# Fitting a nanobody to an acidic patch on an ArsR regulator

Acidic side chains are comfortable in water, and a binder that covers them must make up for the water it displaces. That is the problem at this mostly helical site on an Actinomycetes DNA-binding transcriptional regulator of the ArsR family, where aspartates and glutamates lie among a few nonpolar residues.

Target sequence: MHVFEVLGDPVRRRILELLADGEQTSGDLTAVIRGEFGISQPAVSQHLRVLRENGFARVHPEGARRLYAVDEQGLREVDEWLEGFRRHAKWQPRTP

Starting nanobody: QVQLQESGGGLVQPGSSLRLSCAASGFIFRMYTMAWVRQAPGKGPEWVSSISAKGRYTWYATSVKGRFSISRDNPSKTLYLQMNSLRPEDSAVYYCARTTEFSPRGEFDYRGQGTQVTVSS

Predicted complex (target, then binder):
Amino acid sequence: MHVFEVLGDPVRRRILELLADGEQTSGDLTAVIRGEFGISQPAVSQHLRVLRENGFARVHPEGARRLYAVDEQGLREVDEWLEGFRRHAKWQPRTP
Amino acid sequence: QVQLQESGGGLVQPGSSLRLSCAASGFIFRMYTMAWVRQAPGKGPEWVSSISAKGRYTWYATSVKGRFSISRDNPSKTLYLQMNSLRPEDSAVYYCARTTEFSPRGEFDYRGQGTQVTVSS
């Protein structure tokens, strides 16, 4: 799946934002996403699977819980895509 | 039911300090970016500061940077704003706010009733 198809879904973007500040349990992610979007638990699990399979999230066990974190692989693909434009376009970056 | 209750406002002299508190309930506080927003009479709301869910990131409006400090205590579900070197232009109702956006100036889906801060000589 193309990186912008993965990131084109608002639920998947929100999941990544919830992970931006550090690891979160799958239970906490699911509870927040169900409450915010009104989707089913299986639908949340499918979004998490899409993020894992496309290199945007990783998961590891900690006791009886599963901890999710951002995976840099997907972010690097976005960076590489953007960098292609910078090499071929004479852009002046905005000053911070 | 999401509930946010601010406290700690008051009438103080310029140069004084105040610490605002916000008690949160009805949601998983530790999962949400939180913010302080203020509104002076006759003006629109002005974003003041935000803090990420675990507190790793903080953001400040230029007008308060260096004087105000945002913090949170997730076990007690409490958000704080330490306000130092207060000026008359800081006088406003201060609101605790929740956002679903990972952005320093994102839109807010809930806020409290506010606490009045008045800085005058």

Every structure and binding verdict here comes from computation, not experiment. Each design is compared with the reference, the best one so far. Numbering is sequential along each chain rather than following an antibody scheme, and residues belong to the nanobody unless marked as the target's.

## The three loops and the acidic surface

What does M31→L + T100→P do? M31 in CDR1 rests on target Q24, D28 and V32, while T100 in CDR3 makes a backbone hydrogen bond to target R14 and lies against target E36. By the model, this design is far less likely to bind. No reliable pose emerges, so contacts cannot show which change is responsible.

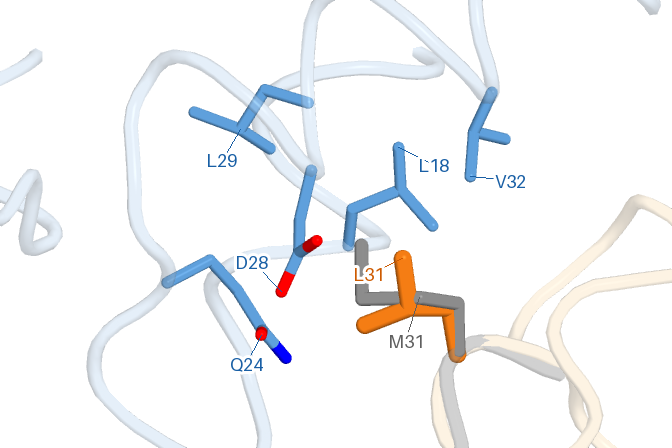
M31→L near target Q24, D28 and V32, with the old side chain gray, the new one orange and target residues blue. Each close-up shows one of several predicted models, with close polar atoms joined by dashes; the text goes by what most predictions agree on, which may be fewer bonds.

How does K54→I fare in CDR2? K54 lies against target D21, makes a backbone hydrogen bond to it, and also bonds to the backbone of target E23. Predicted binding becomes far less likely. Isoleucine keeps both contacts with target D21, but its hydrocarbon side chain cannot supply the other bond, which probably explains the loss.

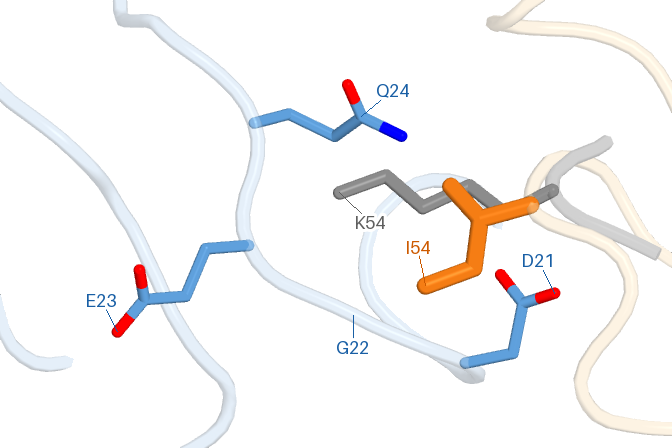
K54→I beside target D21, G22 and E23.

What follows from Y57→H, where a CDR2 tyrosine leans on target D21? The model finds binding less likely. The smaller ring only grazes that aspartate, and A53 loses its backbone bond to it, suggesting that tyrosine helps seat the loop.

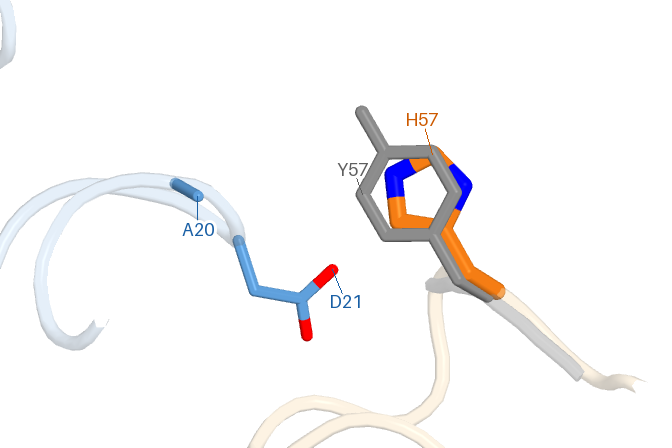
Y57→H beside target A20 and D21.

What about M31→R + F102→L? M31 covers target Q24, D28 and V32, and F102 in CDR3 sits on target E17 and A20. This pair is far less likely to bind in the model, which cannot place it with confidence. Arginine might seem suited to an acidic surface, but crowding at 31 or the loss of the ring at 102 could outweigh any attraction.

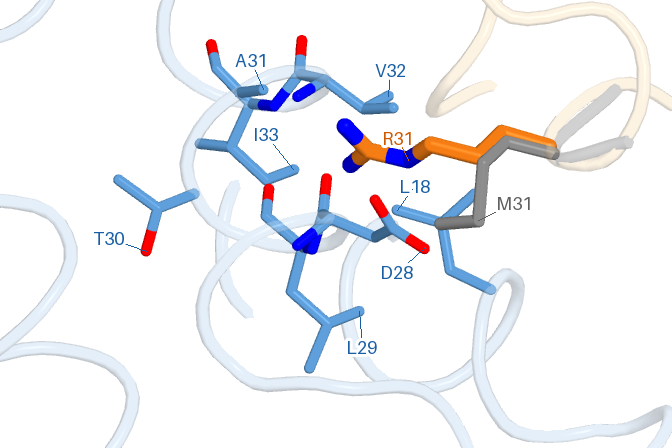
M31→R laid onto the reference pose, near target L18, D28, L29 and V32.

Does E101→S matter, given that this CDR3 glutamate only brushes target E17? The design is more likely to bind, by the model, and becomes the reference. Serine makes just glancing contact with target R14 and E17, so the gain plausibly comes from removing a negative charge near an acidic surface.

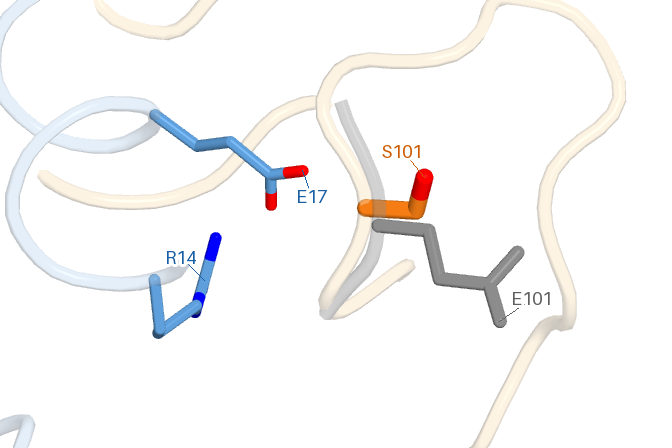
E101→S beside target R14 and E17.

## CDR2 and CDR3 around target R14 to D21

What happens with A53→R, at a CDR2 alanine whose backbone bonds to target D21? The computed chance of binding falls steeply. There is no dependable pose, but a long side chain may not fit where the loop approaches the target so closely.

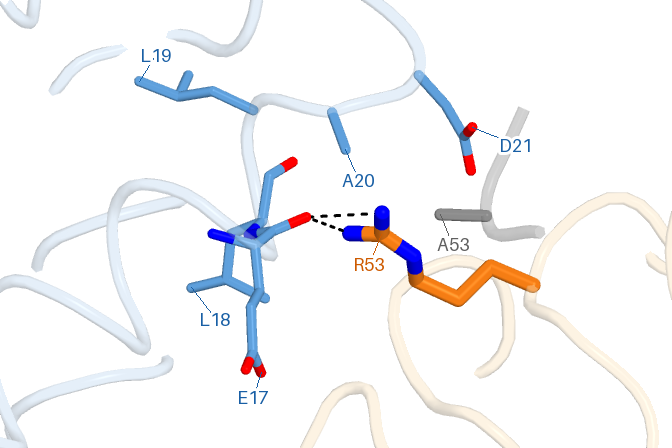
A53→R near target E17, L18 and D21.

How does the site respond to T100→W? In the reference, threonine makes a backbone hydrogen bond to target R14. The model rates the tryptophan design less likely to bind. The bond survives, so the contacts leave this decline unexplained.

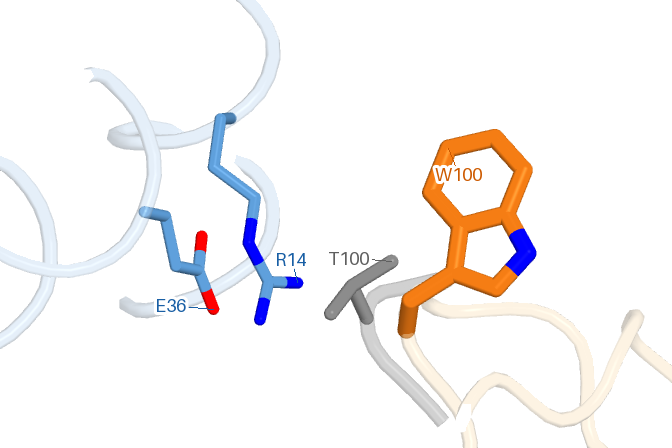
T100→W near target R14 and E36.

What comes of S52→T + F102→T? S52 in CDR2 touches and hydrogen-bonds to target D21, while F102 covers target E17 and A20. Binding is predicted to be far less likely. T52 preserves serine's contacts, whereas T102 scarcely reaches target E17. Lost packing at 102 is the likelier cause, though neither change is tested alone.

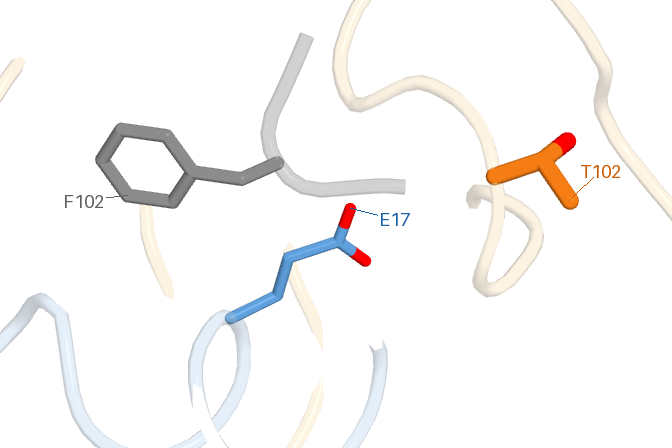
F102→T beside target E17, with the old binder laid onto the new pose.

And R56→L + F102→W? R56 in CDR2 has a backbone hydrogen bond to target D21, and F102 lies on target E17 and A20. By the model, this design is about as likely to bind as the reference, which stays. Leucine hardly meets target D21, while tryptophan keeps both of phenylalanine's partners. Another aromatic ring seems acceptable, although the two changes could be offsetting each other.

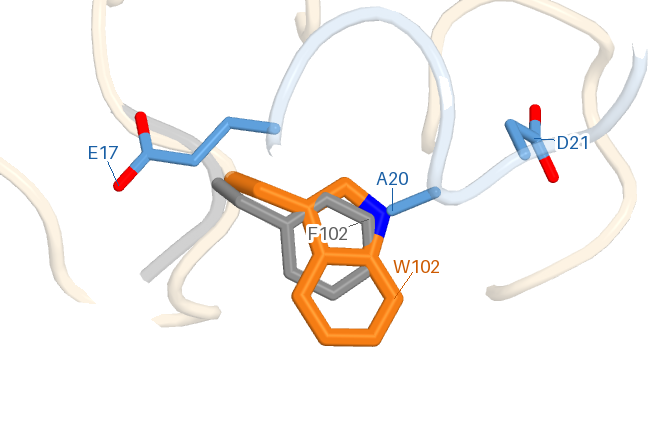
F102→W beside target E17, A20 and D21.

What if Y57→R + F102→L replaces two rings, the first resting on target D21 and the second on target E17 and A20? The modelled likelihood of binding drops. R57 only skims target D21, and L102 keeps target E17 but loses A20. R56 gains a hydrogen bond to the backbone of target D21, apparently too little to repay the reduced packing.

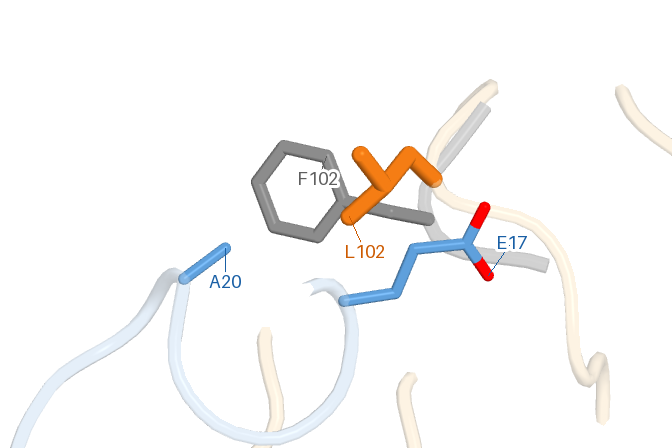
F102→L beside target E17 and A20.

## CDR1 and the backbone contacts of the other loops

What is the effect of R30→N, where a CDR1 arginine forms a salt bridge with target D28? The model makes this design far less likely to bind. Short, neutral asparagine loses the bridge and merely brushes target Q24. New packing of I28 on target D28 and M31 on target L18 does not compensate, which suggests that the charge pair is an anchor.

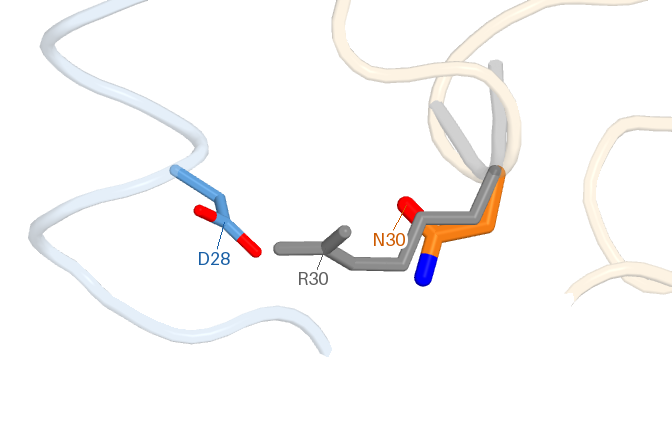
R30→N beside target D28.

How does A53→G + T100→P turn out? The old residues make backbone bonds to target D21 and R14, respectively. Predicted binding is essentially unchanged, and the reference stands. Both bonds persist, but M31 stops packing against target L29, and target D21 loses its packing with S52 and its backbone bond with G55. Those contacts may be dispensable, or their loss may be balanced elsewhere.

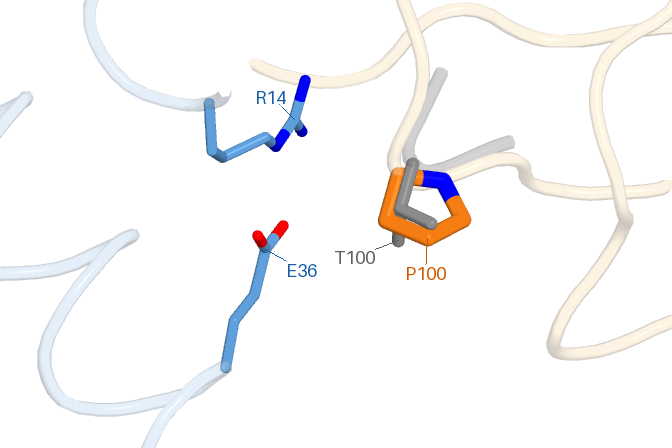
T100→P near target R14 and E36.

Where does M31→Q + R56→V lead? M31 here touches target Q24, D28, L29 and V32, and R56 has its backbone bond to target D21. Binding is far less likely by the model, with no trustworthy pose. All three designs that replace M31 fare this way, hinting that its flexible, nonpolar chain suits this patch, but each carries a second change.

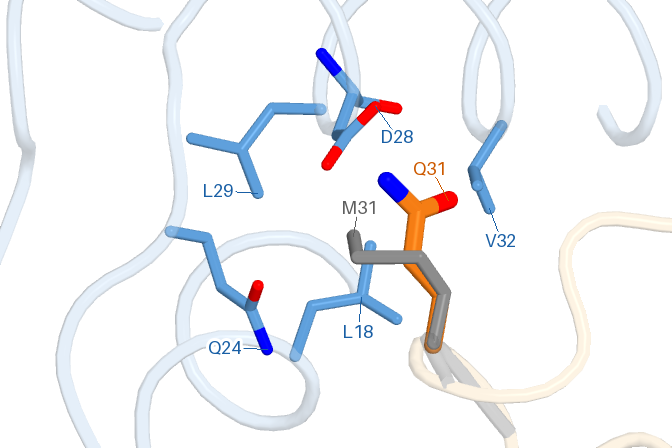
M31→Q laid onto the reference pose, near target Q24, D28, L29 and V32.

What does A53→K do at the alanine whose backbone bonds to target D21? The design is computed to be far less likely to bind, and no convincing complex appears. Lysine thus behaves like arginine, suggesting that space matters more here than complementary charge.

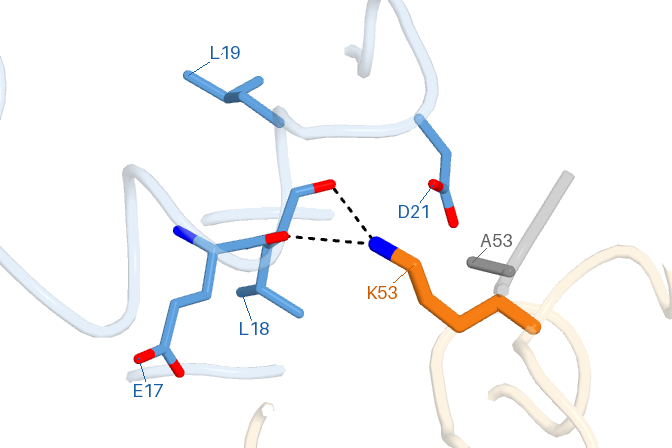
A53→K near target E17, L18 and D21.

How about A53→G + S101→K? A53 has its backbone bond to target D21, and S101 lightly touches target R14 and E17. The model judges this design more likely to bind, and both changes enter the reference. Glycine keeps the bond and lysine finds no steady partner, while M31 loses target L29 and G55 its bond to target D21. These contacts do not explain the gain. Longer-range attraction to the acidic surface or a more adaptable CDR2 might, but neither change is isolated.

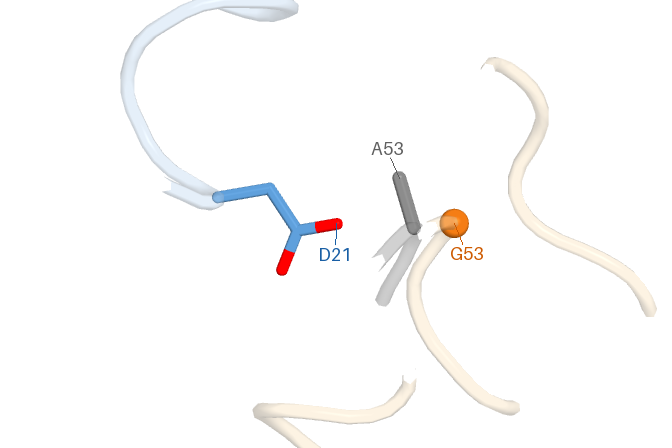
A53→G beside target D21.

## CDR3 and the edge of CDR1

What does T100→P do alone? T100 now has its backbone bond to target R14 and also rests on target E36. The design is less likely to bind, according to the model. Proline keeps the bond but loses the packing, while F102 gains contact with target D21. The lost packing or a stiffer loop may be the cost. Proline's earlier neutral result came together with A53→G, against a reference that already lacked this packing.

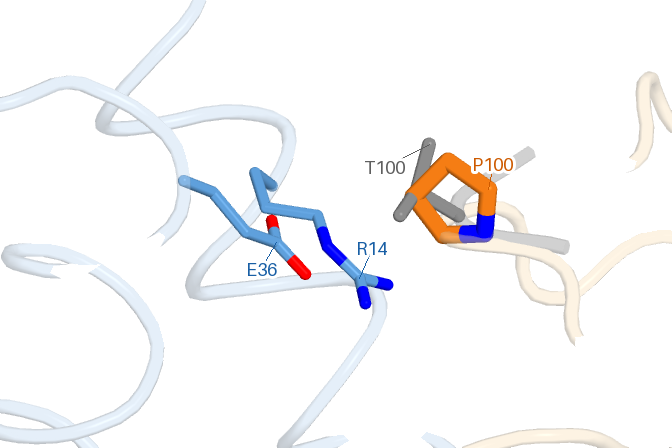
T100→P beside target R14 and E36.

What results from I28→P + F102→I? I28 in CDR1 grazes target A31 and V32, and F102 sits on target E17 and A20. Modelled binding is far less likely. P28 just brushes target V32, and I102 has no lasting contact. Losing the ring probably hurts, and proline may also distort CDR1.

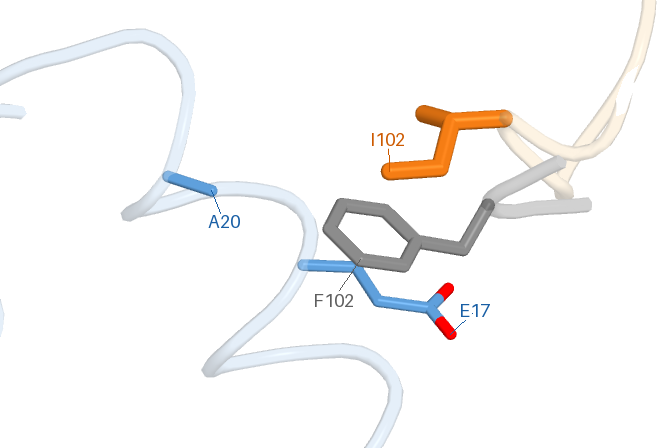
F102→I beside target E17 and A20.

How does K101→S + F102→I compare? K101 has no steady target partner, while F102 covers target E17 and A20. The model finds this design less likely to bind than the reference. Serine grazes target E17, and isoleucine rests on that glutamate but misses target A20. Reduced packing, the lost positive charge or both could be responsible.

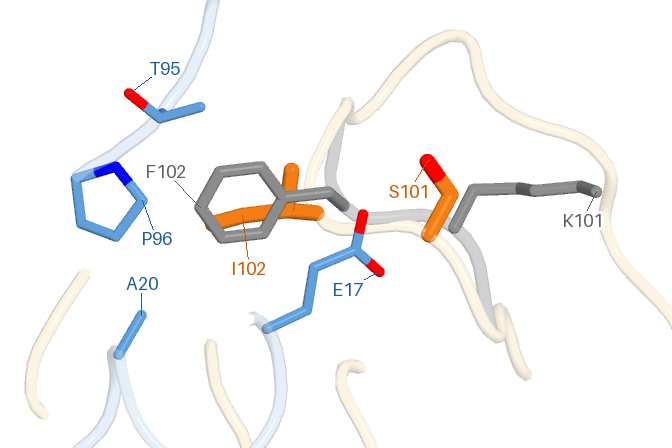
K101→S + F102→I with target E17, A20, T95 and P96.

## The interface as a whole

The best design carries A53→G + E101→K relative to the start, with position 101 changed by way of serine. By the model it is far more likely to bind than the starting nanobody, although confidence in its predicted interface is only moderate.

Its sequence: QVQLQESGGGLVQPGSSLRLSCAASGFIFRMYTMAWVRQAPGKGPEWVSSISGKGRYTWYATSVKGRFSISRDNPSKTLYLQMNSLRPEDSAVYYCARTTKFSPRGEFDYRGQGTQVTVSS

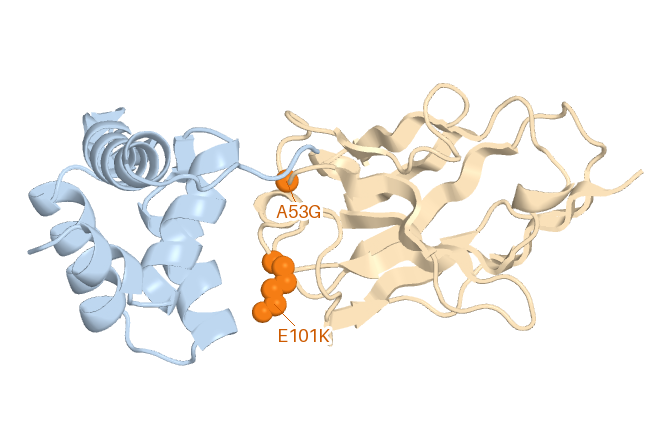
The whole complex, with the target pale blue, the nanobody pale orange and side chains that differ from the start as orange spheres.

What does this target want from a binder? In CDR1, the predictions favor R30 for its salt bridge to target D28 and probably a flexible, nonpolar M31 against target Q24, D28 and V32. Y32 touches target V32 and hydrogen-bonds to target E36, but is never varied.

In CDR2, they favor hydrogen bonds to target D21 from positions 52 to 54, with glycine or alanine at 53 and a lysine at 54 that also reaches the backbone of target E23. Tyrosine is preferred at 57, although it is not among the best design's main contacts.

In CDR3, they favor T100 near target R14 and E36, a neutral or perhaps better a positive residue at 101, and an aromatic ring at 102 spanning target E17 and A20. They disfavor tryptophan or proline at 100, glutamate at 101 and nonaromatic residues at 102. Above all, they suggest that positive charge suits this acidic site only where it fits: worth keeping at 30 and 54, and best avoided at 53.